# Nanobody design against a Polynucleobacter DUF2147 protein

An arginine projects from a strand of the DUF2147 domain-containing protein from Polynucleobacter, at a site that also includes a lysine and a hydrophobic loop. The starting nanobody met the basic residues with acidic side chains from CDR1 and CDR2, and covered the loop with its framework and CDR3.

Target sequence: MLKKQFILSACVLGLIAGNAHAQATDPAIGVWKTIDDKTNEPSSLIKIDEVNGKLEGTIIKTFPKPNEKPLVYCTLCKDDRKDKPILGMKIMTDLRRDKPGVWIDGKILDPEEGEIYRVKIATEDGKKMDVRGYIGVPLLGRTQVWYKAEQ

Starting nanobody: QVQLQESGGGLVQAGDSLRLSCTTSGSTFGKLDLGWFRQAPGEEREFGASIEYNGSTDYADSVKGRFTISRDNAKNTVYLQMNSLKAEDTAVYYCAANPASSLRRLNGDLYWGQGTQVTVSS

Binding was never measured, and every structure and outcome here is a computed prediction. At each step, a script made replacements in the template, meaning the best design so far. Replacements always refer to the nanobody, and numbering runs sequentially along each chain rather than by an antibody scheme.

## Step 1. Leu34Arg + Ser50Gly + Leu106Asp + Leu110Ile

Binder Leu106 lay against target Tyr117, Gly133, Gly141 and Arg142. The target's Leu139 met Ser50, Leu110 and, faintly, Leu34 of the binder, and Leu110 also reached target Leu140.

The set was predicted to be harmless but no improvement, so the template stayed. The pose shifted, Asp106 only grazed Arg142, and framework Phe37 and Phe47 picked up Leu140 and Leu139, respectively. That packing may have offset what was lost.

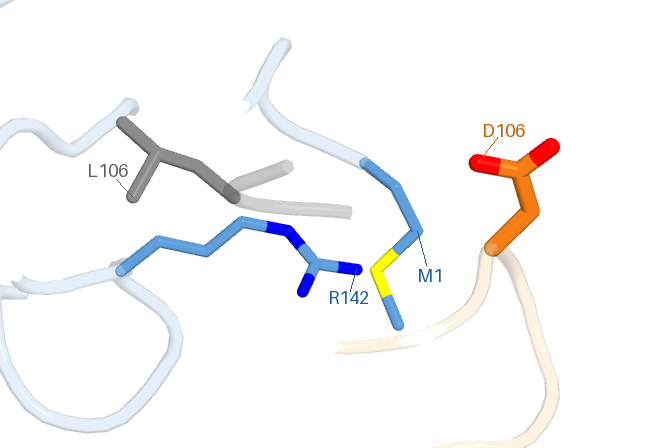
Leu106Asp near target Met1 and Arg142, with the old binder laid onto the new pose, the old side chain gray, the new one orange and target residues blue. Here and below, any dashes link polar atoms that lie close in one sampled model; some don't hold up in repeat predictions, and the text doesn't count them.

## Step 2. Asp33Phe + Gly35Val + Ser101Tyr + Leu103Asp

Binder Asp33 formed a salt bridge with target Arg132, and Gly35 skimmed target Leu139. Ser101 rested on target Arg142, which Leu103 brushed.

The calculation strongly disfavored this variant and could not place it reliably. Removing a charge partner of Arg132 is one plausible cause.

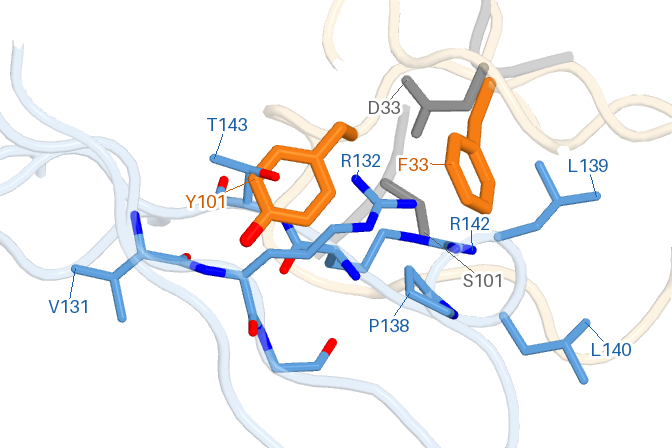
Asp33Phe + Ser101Tyr laid onto the template's pose, with target Arg132, Leu139 and Arg142.

## Step 3. Asn107Leu + Leu110Ile

Binder Asn107 just reached target Ile135, while Leu110 covered target Leu139 and Leu140.

The pair was predicted to be harmful, and no dependable pose emerged. Leu110Ile had been tolerated in step 1, so suspicion falls on Asn107Leu, although neither was tested alone.

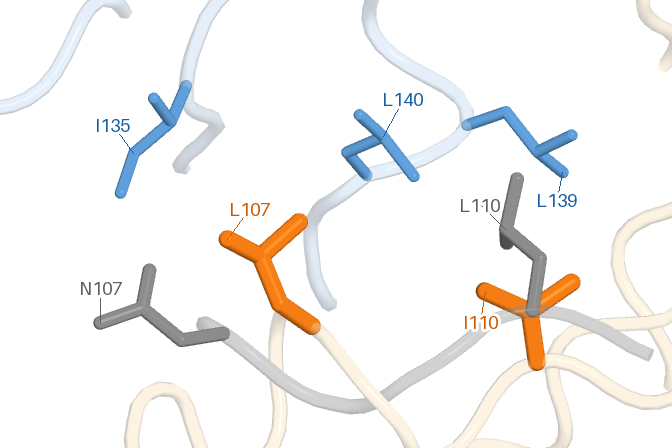
Asn107Leu + Leu110Ile beside target Ile135, Leu139 and Leu140.

## Step 4. Leu34Arg + Pro99Ala + Ser101Tyr + Arg104Thr

Binder Arg104 formed salt bridges with target Asp36 and Glu112. Ser101 met target Arg142, Leu34 grazed target Leu139, and Pro99 had no consistent partner.

This combination was heavily disfavored by the calculation, which left its placement uncertain. The lost charge pairing or the bulk of Tyr101 could have contributed.

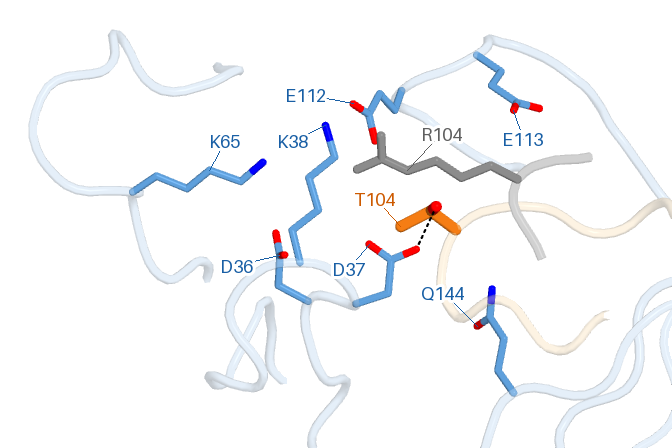
Arg104Thr with target Asp36, Asp37, Glu112 and Glu113.

## Step 5. Asp33Ser + Tyr53Gly + Ser101Thr + Leu106Phe

Binder Asp33 paired with target Arg132, and Tyr53 brushed target Asp130 and Thr143. Ser101 and Leu106 leaned on target Arg142, with the leucine extending to target Tyr117, Gly133 and Gly141.

The replacements were predicted to be very harmful, and the complex was poorly defined. Serine cannot keep the salt bridge, and phenylalanine may be too large for the leucine's place.

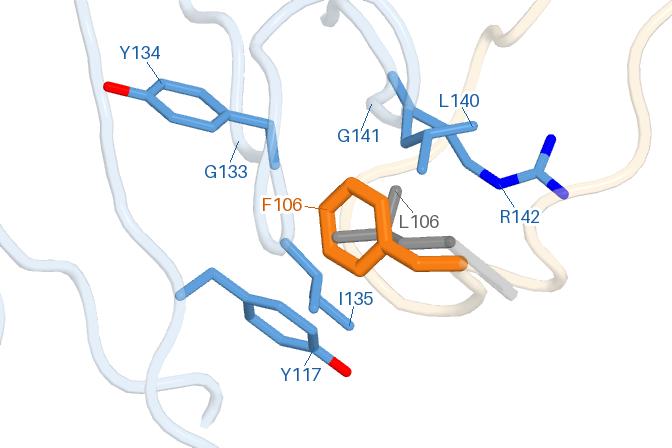
Leu106Phe among target Tyr117, Gly133, Gly141 and Arg142.

## Step 6. Leu34Ala + Gly35Leu + Ser101Gly + Leu103Phe

Binder Leu34 and Gly35 lay at the edge of target Leu139. Target Arg142 supported Ser101 and lightly touched Leu103.

The calculation strongly disfavored the set and found no convincing pose. The modest original contacts explain little, though a side chain at position 35 might crowd Leu139.

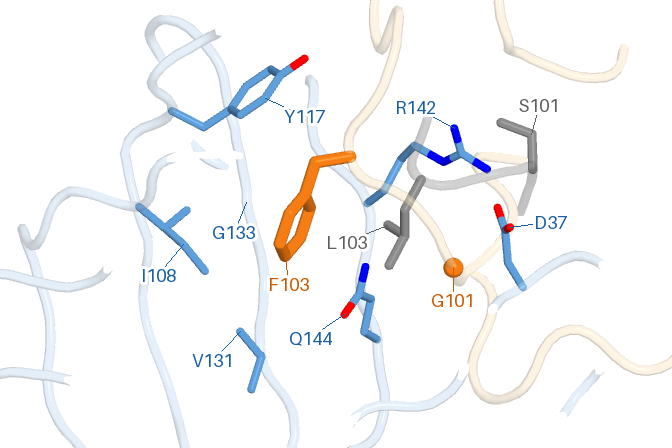
Leu103Phe + Ser101Gly with target Asp37, Tyr117, Arg142 and Gln144.

## Step 7. Leu106Ile + Asn107Gly

Binder Leu106 sat on target Tyr117, Gly133, Gly141 and Arg142, while Asn107 skimmed target Ile135.

The pair was favored by the calculation and became the template. Ile106 gave up Gly141 but gained target Tyr134 and Ile135, and Gly107 lightly met Ile135 and Leu140. Binder Arg104 lost its salt bridge to target Glu112. Isoleucine's branching may suit this hydrophobic patch, or glycine may let the loop settle against it; the effects were not separated.

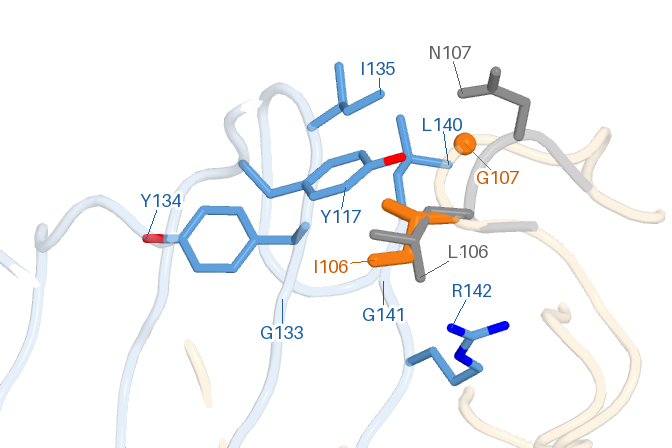
Leu106Ile + Asn107Gly against target Tyr117, Tyr134, Ile135 and Leu140.

## Step 8. Lys31Ser + Ser101Thr + Ser102Gly + Arg105Pro

Binder Ser102 rested against target Asp37. Ser101 and Arg105 only brushed target Arg142, and Lys31 made no lasting contact.

Predicted to be helpful, these replacements were carried forward. Gly102 and Pro105 grazed Arg142, while Ser31 and Thr101 had no stable partners. The contacts do not explain the gain, but glycine and proline might favor a suitable CDR3 shape.

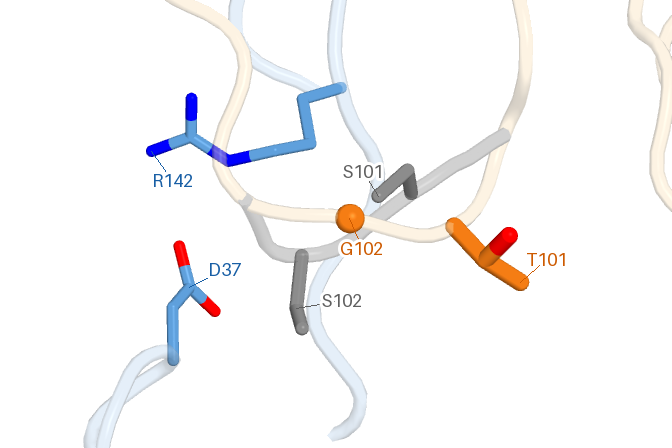
Ser102Gly + Ser101Thr near target Asp37 and Arg142.

## Step 9. Gly35Ile + Asn98Asp + Ile106Tyr + Leu110Val

Binder Asn98 hydrogen-bonded to the target backbone at Leu139 and Gly141, and Ile106 occupied the patch around target Tyr117. Gly35 skimmed Leu139, and Leu110 met target Leu140.

The variant was strongly disfavored by the calculation and had no trustworthy pose. Aspartate lacks asparagine's side-chain hydrogen-bond donor, and the larger residues at 35 and 106 may not fit.

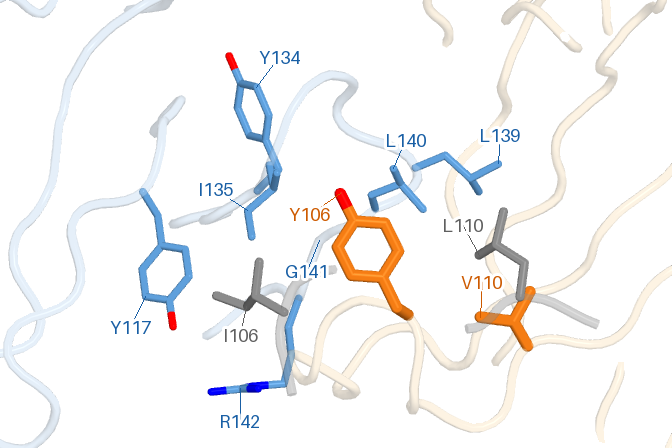
Ile106Tyr + Leu110Val laid onto the template's pose, with target Tyr117, Ile135 and Leu140.

## Step 10. Asp33Asn + Tyr53Phe + Asn98Ser + Gly102Ser

Binder Asp33 paired with target Arg132, and Asn98 held the target loop's backbone. Tyr53 and Gly102 made glancing contact with target Thr143 and Arg142, respectively.

These conservative replacements were predicted to be very harmful, leaving the binder's position unresolved. Since little bulk was added, the lost charge at 33 or the lost amide at 98 seems a likelier cause than crowding.

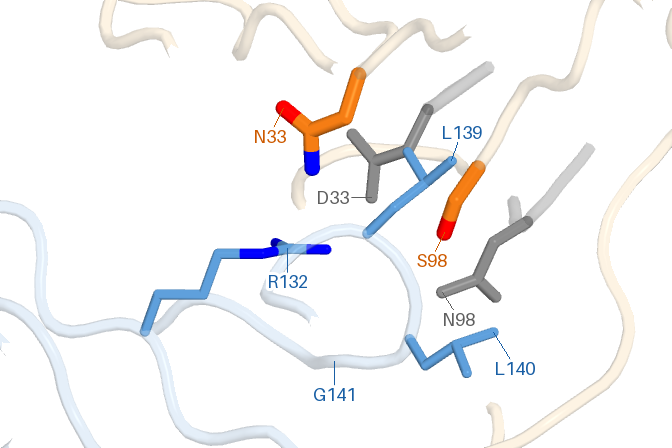
Asn98Ser + Asp33Asn with target Arg132, Leu139 and Gly141.

## Step 11. Gly35Asp + Ile106Leu + Gly107Pro + Leu110Tyr

Binder Ile106 covered the target's Tyr117 patch, and Leu110 lay on target Leu140. Gly35 grazed target Leu139, and Gly107 grazed target Ile135 and Leu140.

The calculation disfavored the set by a wide margin, without settling on a pose. A charge beside Leu139, or proline's restricted backbone at 107, could be responsible.

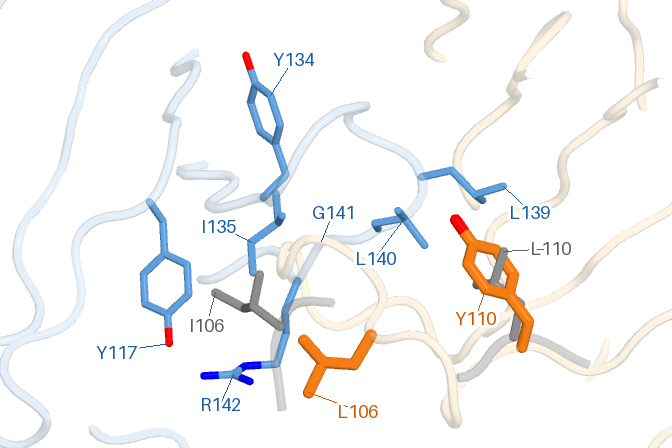
Ile106Leu + Leu110Tyr laid onto the template's pose, with target Tyr117, Ile135 and Leu140.

## Step 12. Asp33Ser + Asp58Leu + Pro105Asp + Gly108Leu

Binder Asp33 bridged to target Arg132, and Asp58 leaned on target Pro138. Pro105 and Gly108 just reached target Arg142 and Leu140, respectively.

A very harmful effect was predicted, with no reliable placement. As in the other variants lacking Asp33, the missing salt bridge is a suspect.

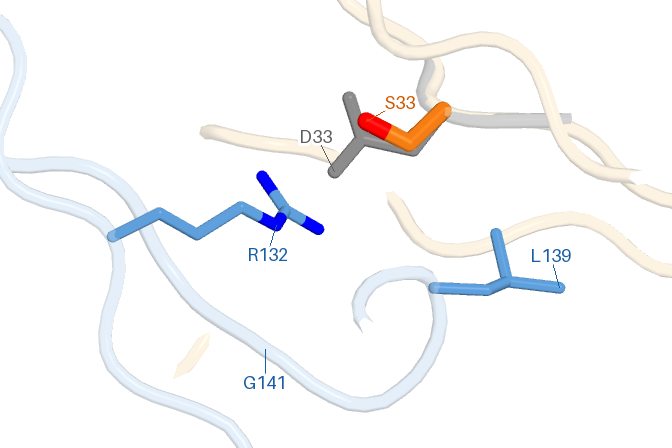
Asp33Ser laid onto the template's pose, with target Arg132, Leu139 and Gly141.

## Step 13. Leu103Pro + Gly108Thr + Asp109Val + Leu110Asp

Binder Leu103 lay against target Lys38. Leu110 rested on target Leu140, which Gly108 brushed, and Asp109 had no regular partner.

The calculation favored this set, making it the template. Pro103 contacted target Asp37 and Lys38, Thr108 and Val109 grazed Leu140, and binder Asp110 made no lasting contact. Target Thr143 gained a backbone-to-backbone hydrogen bond with binder Ala100 and packing from Thr101. Binder Tyr53 hydrogen-bonded to target Asp130, although Asn98 lost its bond to target Gly141. A rearranged CDR3 may have outweighed the lost leucine contact.

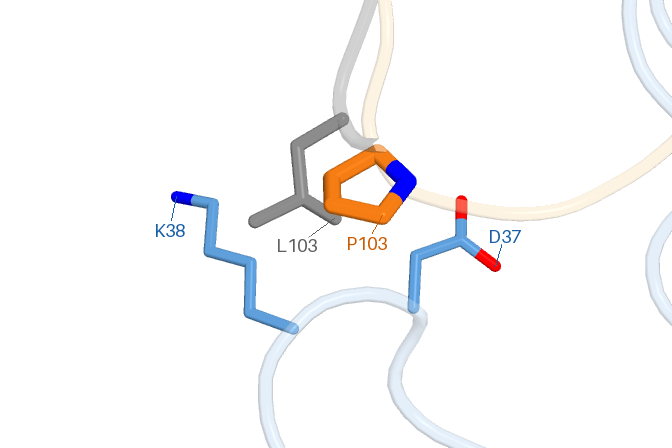
Leu103Pro beside target Asp37 and Lys38.

## Step 14. Asp58Glu + Arg104Asp + Ile106Val + Gly107Ala

Binder Arg104 hydrogen-bonded to target Gly141 and Arg142, and Gly107 shared a backbone hydrogen bond with target Leu140. Ile106 spanned the target's Tyr117 patch, and Asp58 met target Pro138.

The result was strongly disfavored by the calculation. Glu58 kept Pro138, but Val106 retained only Arg142, Ala107 lost the backbone bond, and Asp104 sat near the target's Asp110 and Glu113. Charge repulsion and these losses probably outweighed binder Pro105's new packing against target Tyr117 and Gly133.

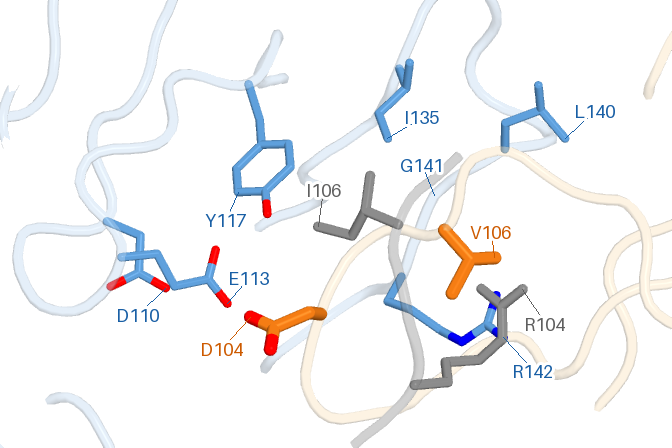
Ile106Val + Arg104Asp with target Asp110, Glu113, Tyr117 and Arg142.

## Step 15. Thr101Ser + Pro103Leu + Ile106Leu + Gly107Asn

Binder Thr101 touched target Thr143, and Pro103 touched target Asp37 and Lys38. Ile106 filled the target's Tyr117 patch, next to Gly107's backbone bond with target Leu140.

Restoring these starting residues was predicted to be very harmful. Asn107 kept the backbone bond, but Leu106 lost target Gly133, Tyr134 and Ile135, Ser101 disengaged, and Leu103 merely grazed Asp37. The hydrogen bonds from binder Asn54 and Ala100 also vanished, suggesting a wider loosening of the interface.

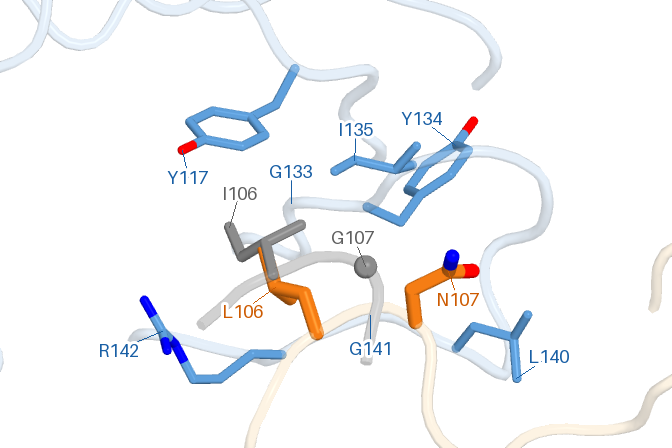
Ile106Leu + Gly107Asn among target Tyr117, Tyr134, Ile135 and Leu140.

## Step 16. Glu52Tyr + Ala96Val + Gly107Tyr + Thr108Val

Binder Glu52 formed salt bridges with target Lys120 and Arg132, and Gly107 bonded to the backbone of target Leu140. Ala96 and Thr108 skimmed target Leu139 and Leu140, respectively.

The calculation heavily disfavored the variant and gave no credible pose. Replacing the acid between the basic residues with an aromatic ring is a likely cause, though bulk at 107 may also have mattered.

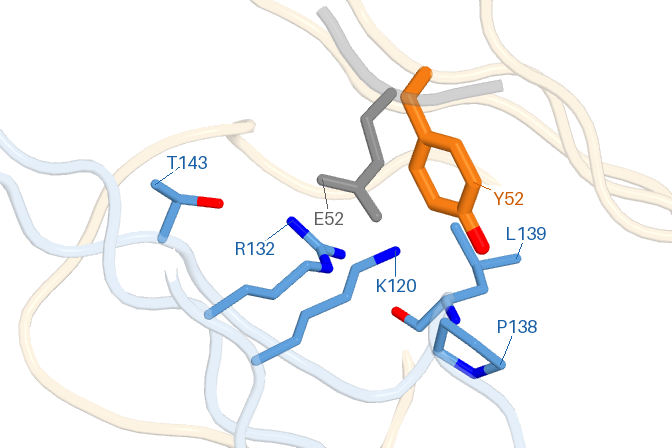
Glu52Tyr with target Lys120, Arg132 and Pro138.

## The final design and what this target wants

The best design was the template from step 13, which also carried the replacements of steps 7 and 8. The calculation favored it far above the start, although its predicted interface was only moderately confident.

Final nanobody: QVQLQESGGGLVQAGDSLRLSCTTSGSTFGSLDLGWFRQAPGEEREFGASIEYNGSTDYADSVKGRFTISRDNAKNTVYLQMNSLKAEDTAVYYCAANPATGPRPIGTVDYWGQGTQVTVSS

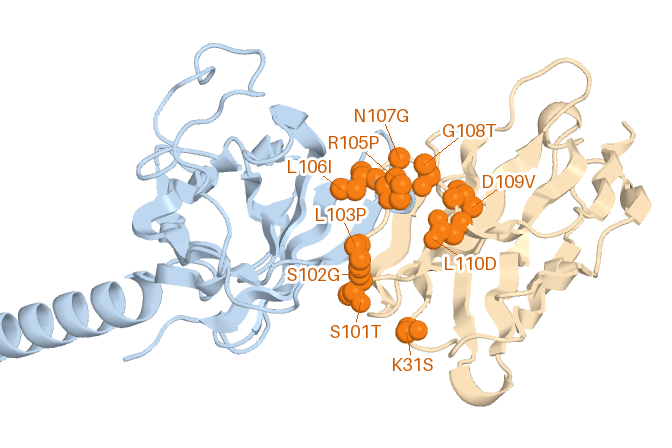
The whole final complex, with the target pale blue, the binder pale orange and side chains that differ from the start as orange spheres.

The predictions favored acidic binder residues at 33 and 52 facing target Arg132, with Glu52 also reaching target Lys120. Around them, polar Tyr53, Asn54 and Ser56 supplied hydrogen bonds to target Asp130 or Lys120. Framework Phe37 and Phe47 offered aromatic surfaces to target Leu139 and Val137, while binder Asn98 held that loop's backbone.

In CDR3, the favored combination placed isoleucine at 106 on the patch around target Tyr117 and Ile135, followed by glycine at 107. It also had prolines at 103 and 105, and backbone hydrogen bonds to target Leu140 and Thr143. A hydrophobic residue at binder position 110 was dispensable.

The predictions argued against removing the acids at 33 and 52 or the amide at 98, enlarging Gly35, placing aromatics at 106 or bulky residues at 107, and putting an acid at 104 near the target's own acids. Because every step combined replacements, these preferences remain inferences from groups of changes.